Designing a minibinder against RNA polymerase subunit sigma-24

The target is RNA polymerase subunit sigma-24 from Pedobacter yulinensis, possibly just one domain of it. The site is a largely helical surface that mixes hydrophobic and charged side chains.

Target sequence: MHRGYWHSSPAGEEKWPHILERYNHLMMEEYAPVRALNRAYVYARVHGYSAGIEEAEKLRLSENHHYHGLLAELYSKSDMQKALFHCAEAIKLCKSAVARNLLQARLESLRFSANSNS

Starting binder, 68 residues: MSEDEIVERLERRFLEAAREGLEAADRFVEETSRALRERGRPDLEDKFNSAVFLLYIIAKAELEERAR

Predicted complex (target, then binder):
Amino acid sequence: MHRGYWHSSPAGEEKWPHILERYNHLMMEEYAPVRALNRAYVYARVHGYSAGIEEAEKLRLSENHHYHGLLAELYSKSDMQKALFHCAEAIKLCKSAVARNLLQARLESLRFSANSNS
Amino acid sequence: MSEDEIVERLERRFLEAAREGLEAADRFVEETSRALRERGRPDLEDKFNSAVFLLYIIAKAELEERAR
Repeated sequence: MHRGYWHSSPAGEEKWPHILERYNHLMMEEYAPVRALNRAYVYARVHGYSAGIEEAEKLRLSENHHYHGLLAELYSKSDMQKALFHCAEAIKLCKSAVARNLLQARLESLRFSANSNS
Repeated sequence: MSEDEIVERLERRFLEAAREGLEAADRFVEETSRALRERGRPDLEDKFNSAVFLLYIIAKAELEERAR
């Protein structure tokens, strides 16, 4: 059985189309919201972040901090205001101190990038 | 221990593995996912993978931003 939830090569990310194919097979075996979220990120790496955003937003998981964290990353390339909004929503919804600390650091990093973009 | 507390501890261990490198983090995820499946906990496996995937994509984005 493929390890379909998450897989990366130590050599890099050049295998994104292969990872997407594995997620497609996992989704065919059993749909789960977490698999659909992860697939949307992989989809973005294959087809572009705009396409990935469309896939993610179809899920309408507005009460899920993973959903908002994903959209923050996808929007960070093209719409920093939406990226900041979603990162803040992820922090607000997050119950894990470990994840919240990382998201808070990420929010600051995104804010810095927005101000240094000149 | 609640599922949220279990997942938080696993997140901490994931970050510890990731400090060694993404390959170590991949091994941790594979081994943990397998252990959760073998213990009959596919729901907990799903929560774990979702949680660490978010941490991974953030780490990946920061690495890519530094490499420019």

All structures and outcomes here are predictions from a structural model, and none has been verified by experiment.

The binder's third helix lies across target V34, N38, Y41, H66, G69, E73 and L102, and forms salt bridges with target R45 and R106. Its first helix meets target S96, A97 and V98. Each step changes the template, meaning the best design so far, and every change named is in the binder.

After E3P, S50T and K60R, the first step, predicted affinity is higher. T50 keeps a hydrogen bond to target H66, now involving the backbone, and packs against both H66 and V34, plausibly helped by its extra methyl group. R60 gives up a salt bridge with target E13 to lie against W16, despite the nearby positive charge of R45. P3 makes no lasting contact. The credit cannot be divided, and all three changes enter the template.

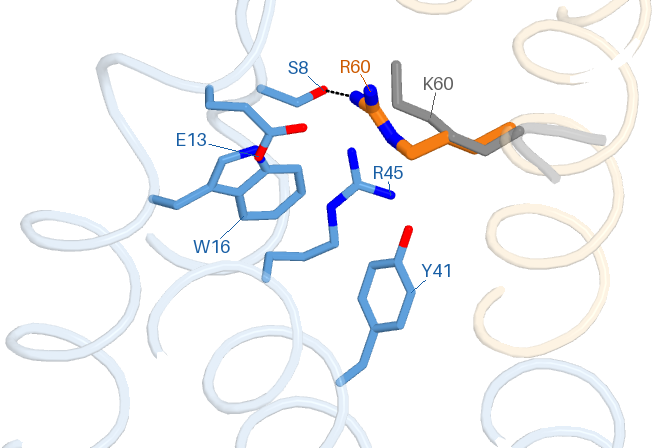
K60R near target E13, W16 and R45, with the old side chain gray, the new one orange and target residues blue. Here and below, any dashes link polar atoms that lie close in one sampled model; some don't hold up in repeat predictions, and the text doesn't count them.

For E11D, D26S, N49G and E65D, the predicted verdict is a greatly impaired binder, with no reliable pose. In the template, E11 hydrogen-bonds to target S96 and E65 pairs with target R106. Aspartate keeps the charge but may be too short for either job, and glycine may loosen the third helix. The template stands.

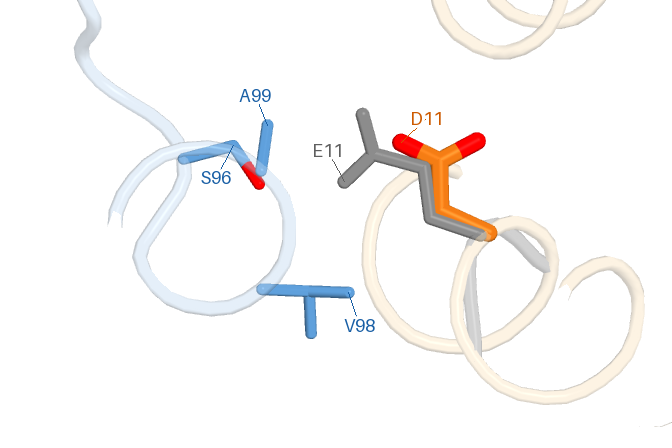
E11D overlaid on the template's pose, beside target S96, V98 and A99.

Introducing R12H, D26E and Y56F lowers predicted affinity. H12 only grazes target V98, where arginine's long side chain rested. E26 reaches target H7, F56 keeps tyrosine's contact with target W6, and binder E62 gains contact with target R106. Poorer cover of V98 is a possible cause, and the changes are dropped.

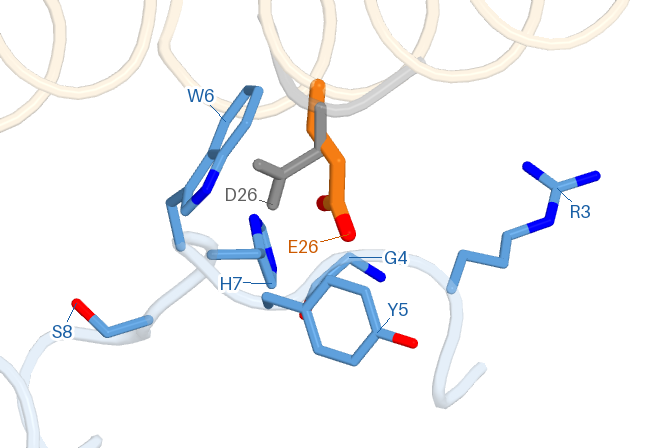
D26E beside target Y5, W6 and H7.

The modelled interaction of the E11D, E23P, T50D and E64Q variant loses strength against the template. D50 gains a salt bridge with target R35 but leaves H66. D11 loses the hydrogen bond to target S96, Q64 loses the bridge to target R45, and P23 stays out of contact. The new charge pairing apparently does not repay these losses, so nothing is kept.

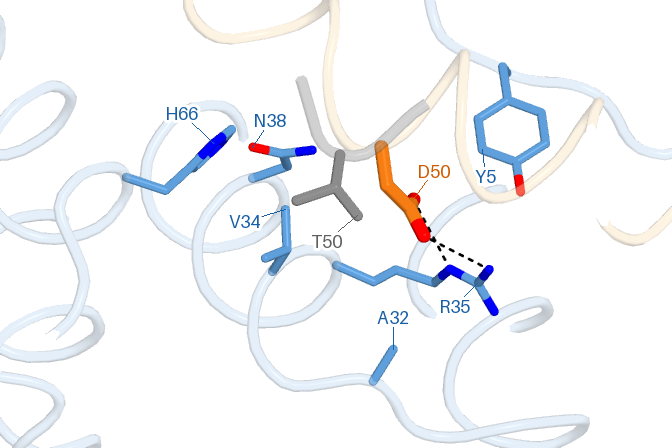
T50D among target V34, R35, N38 and H66.

With D26Y, V29L, I58R and E65D, predicted binding goes far down, and the model cannot place the binder with confidence. The template's I58 sits among target E73, L102, L103 and R106. Arginine there would likely press a charge against two leucines and another arginine, though the shortened acid at 65 is also suspect. The template is unchanged.

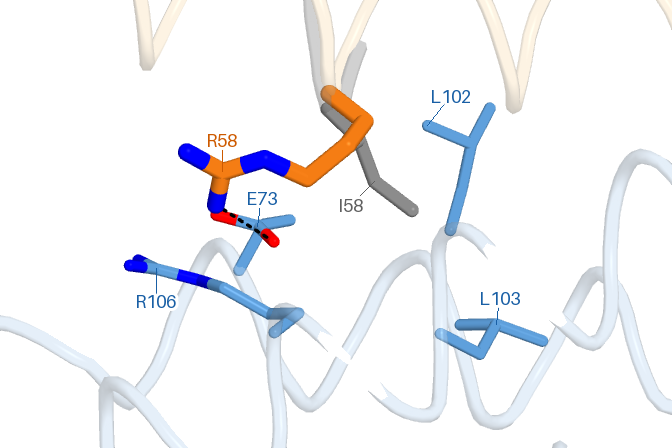
I58R with target E73, L102, L103 and R106.

After E23I, E30D, I57M and E64D, predicted affinity is much lower. M57 retains target Y41 and E73 and adds L70, while binder positions 23 and 30 remain out of contact. D64 no longer reaches target R45, and binder R60 leaves target W16. These modest differences do not fully explain so large a drop. The variant is set aside.

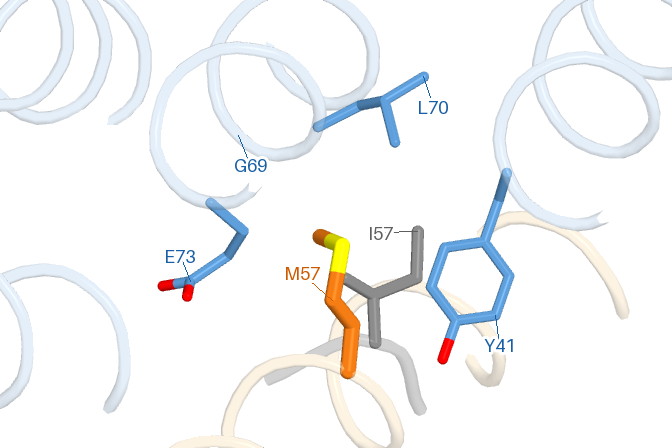
I57M beside target Y41, L70 and E73.

For E23Q, D26K, E30D and E62F, the predicted verdict is a roughly equivalent binder. Q23, K26 and D30 add hydrogen bonds along the target's N-terminal stretch, and K26 pairs with target E14. F62 spreads over target L102, A105, R106 and S109. Meanwhile, the contacts with target A97 and W16 and the bridge to R45 disappear. Gains and losses may cancel, and the template stays.

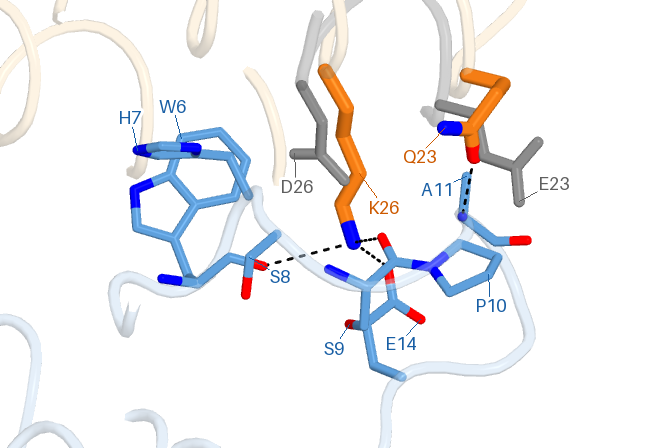
D26K and E23Q along target W6, H7, S9, P10, A11 and E14.

Introducing Y56F, I57V, R60Q and E64N reduces predicted affinity. V57 still meets target Y41 and E73 and adds L70, but F56 only brushes target W6, and Q60 moves from target W16 to P10. N64, short and neutral, loses the bridge to target R45, which may contribute. None of these changes is kept.

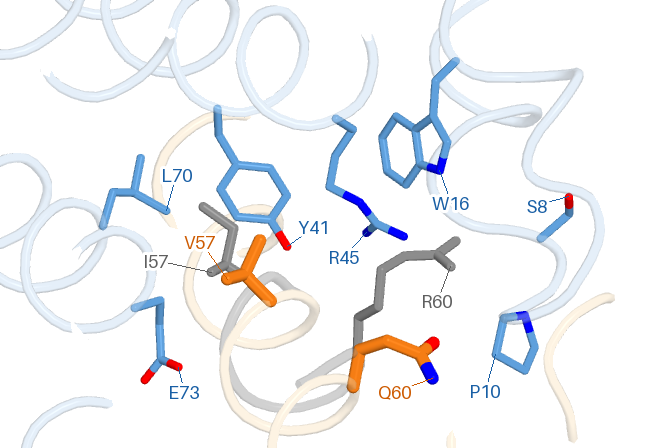
I57V and R60Q near target P10, W16, Y41, L70 and E73.

The modelled interaction of the D46Q, N49R, L54V and Y56R variant gains strength over the template. The pose shifts, and binder R60 now hydrogen-bonds to target Y41. V54 touches only target G69, where leucine also met H66 and L103. Q46, R49 and R56 hold no lasting contacts, so tyrosine's packing on target W6 is gone. A smaller side chain opposite glycine may let the helix seat better, but the contacts alone do not explain the gain. All four changes join the template.

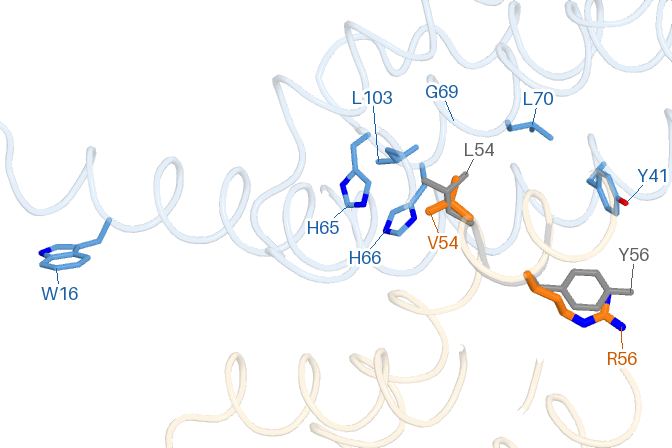
L54V and Y56R with target Y41, H66, G69 and L103.

With L15F, A51Q and E62V, predicted binding falls sharply. Each new side chain touches more of the target: F15 adds V98 and A99 to L102, Q51 meets V34, and V62 covers L102, A105 and R106. However, the pose moves, and binder E8 loses its hydrogen bonds to the backbone of target A97 and V98. Added bulk may push the first helix out of place. The template stands.

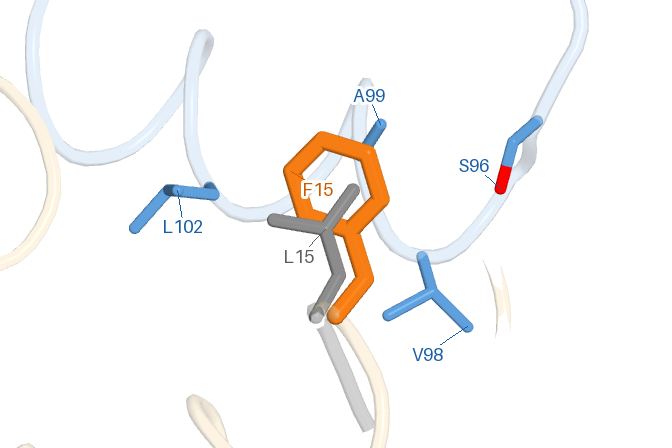
L15F beside target V98, A99 and L102, with the old binder overlaid on the new pose.

After T50G, F53I, I58F and R60K, predicted affinity is far lower, and no dependable pose emerges. The template's F53 fills a patch formed by target V34, L37, N38, H66 and L70, which isoleucine probably cannot span. Glycine also removes the side chain facing target V34 and H66, and F58 may crowd its pocket. The changes are discarded.

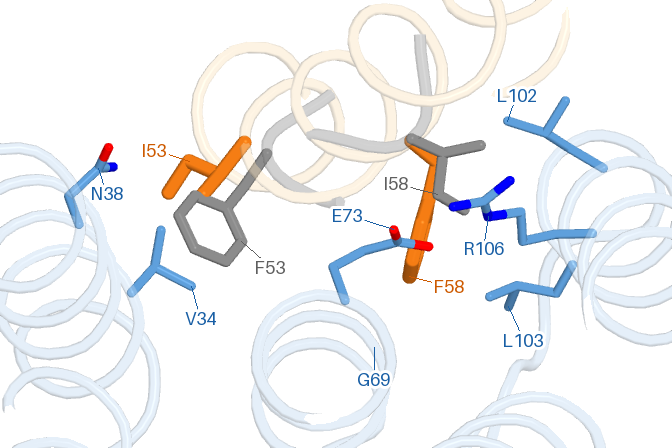
F53I and I58F overlaid on the template's pose, near target V34, N38, E73, L102 and L103.

For E11F, T50Y, F53H and I58M, the predicted verdict is a severely impaired binder whose position is uncertain. F11 cannot make glutamate's hydrogen bond to target S96, Y50 is much bulkier than threonine, and H53 brings a polar ring to a largely hydrophobic patch. Any of these, or the loss of isoleucine's shape at 58, could be responsible. The template stays.

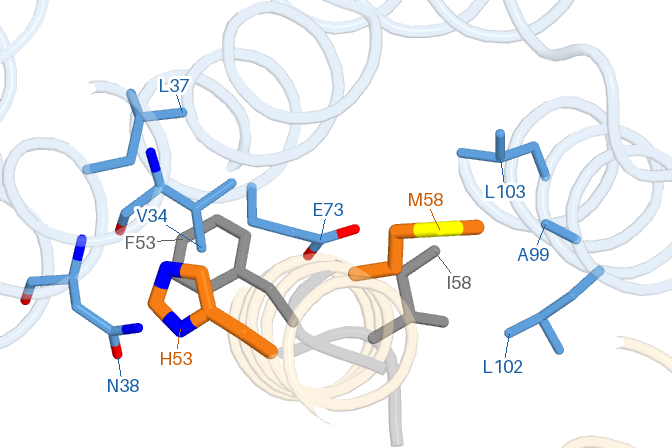
F53H and I58M overlaid on the template's pose, near target V34, L37, E73 and L103.

Introducing E11D, E62A and E65I greatly lowers predicted affinity. D11 lets go of target S96 and V98, and I65 trades the salt bridge with target R106 for contact with S109. A62, like the glutamate before it, makes only glancing contact. The pose shifts and binder E8 leaves target A97 and V98, suggesting that the polar contacts help hold the binder in register. Nothing is carried forward.

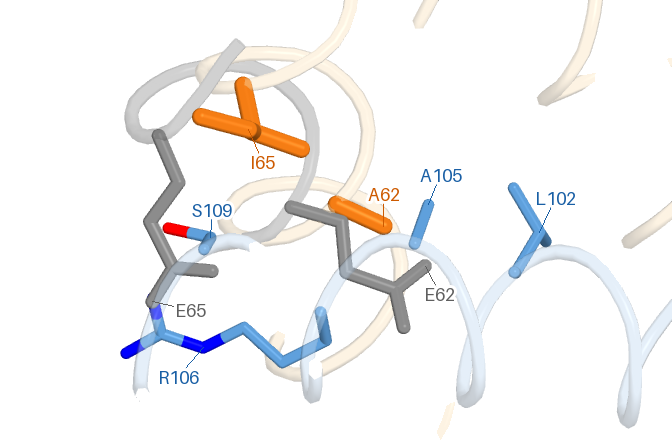
E65I and E62A near target L102, R106 and S109, with the old binder overlaid on the new pose.

The modelled interaction of the E8H, E11L, V54H and I58V variant is far weaker than the template's, with no trustworthy pose. Both glutamates that hydrogen-bond to the target's S96 to V98 segment are gone. Histidine may also be too large opposite target G69, and valine may underfill the pocket beside target L103. The template is retained.

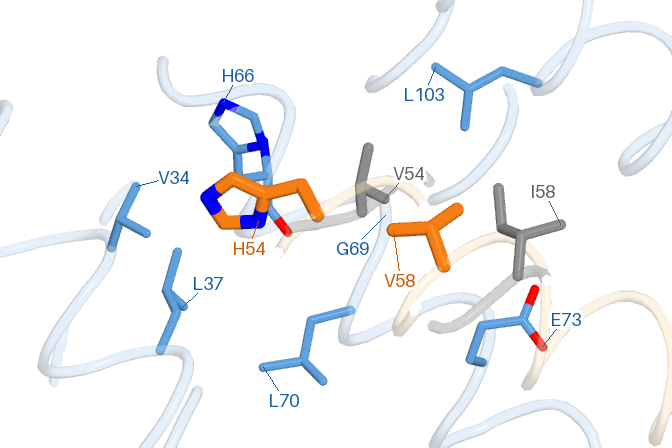
V54H and I58V overlaid on the template's pose, near target H66, G69, E73 and L103.

With V54K, L55W, I58S and E65W, predicted binding again drops steeply, and the model finds no settled position. K54 would put a long, charged side chain against target G69, and W55 a large ring where leucine fits target A99 and L102. S58 gives up hydrophobic bulk, and W65 cannot form the bridge to target R106. All are plausible costs, and the variant is dropped.

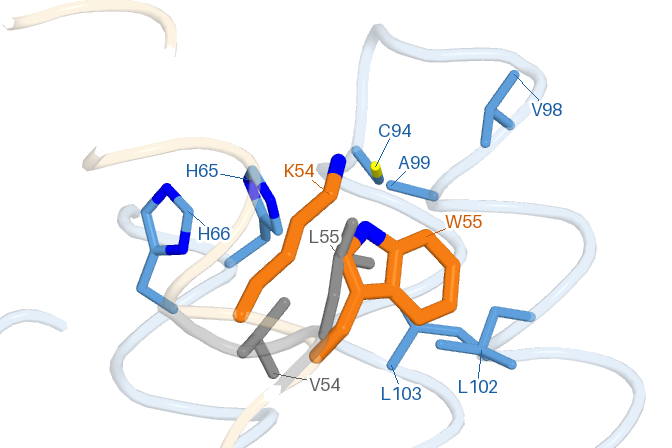
L55W and V54K overlaid on the template's pose, near target H66, A99 and L102.

After Q46D, L55F, I58F and A61G, predicted affinity is much lower. F55 keeps target A99 and L102, while F58 exchanges L102 for G69. D46 and G61 contribute little contact. The pose shifts, binder E8 loses its hydrogen bonds, and binder F53 leaves target H66. The two new rings may wedge the helix out of its seat, and glycine may weaken it. The template stands.

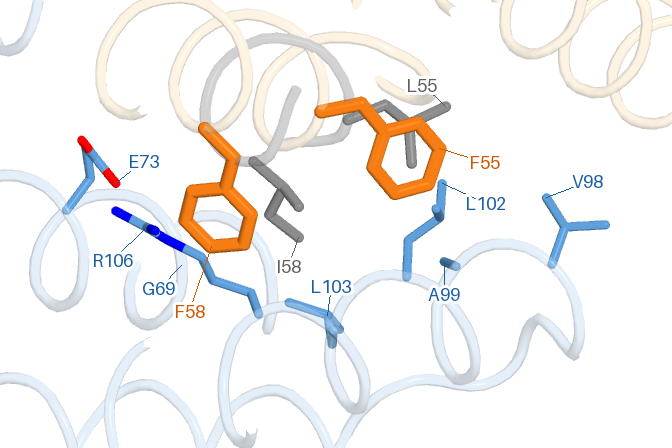
I58F and L55F near target G69, A99, L102 and R106, with the old binder overlaid on the new pose.

The best design is therefore the template from step nine, carrying E3P, D46Q, N49R, S50T, L54V, Y56R and K60R. It is predicted to bind far better than the starting binder, and its interface is modelled with confidence.

Final binder: MSPDEIVERLERRFLEAAREGLEAADRFVEETSRALRERGRPDLEQKFRTAVFVLRIIARAELEERAR

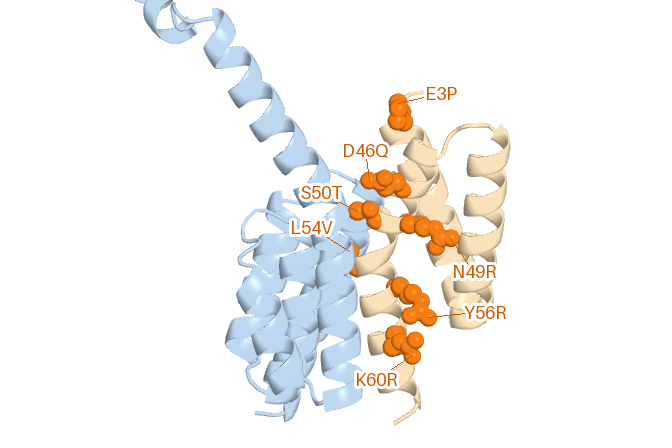
The final complex, with the target pale blue, the binder pale orange and side chains that differ from the start as orange spheres.

The predictions favor a closely fitted, mostly hydrophobic face on the binder's third helix, although no change was tested alone. That face has compact T50 against target V34 and H66, aromatic F53 over target L37 and L70, and small V54 opposite target G69. Aliphatic L55 lies on target A99 and L102, I57 on target Y41, and I58 between target E73, L102, L103 and R106. Every variant that replaces F53, L55 or I58 is predicted to fare far worse.

Around this core, the predictions favor long polar side chains. Binder E8 and E11 hydrogen-bond to the target's S96 to V98 segment, with binder R12 and L15 packing nearby. Binder R60 bonds to target Y41, and binder E64 and E65 pair with target R45 and R106. The modelled results argue against shortening or neutralizing these glutamates, and against adding bulk or charge to the core. Extra contacts with the target's N-terminal stretch bring no clear predicted benefit.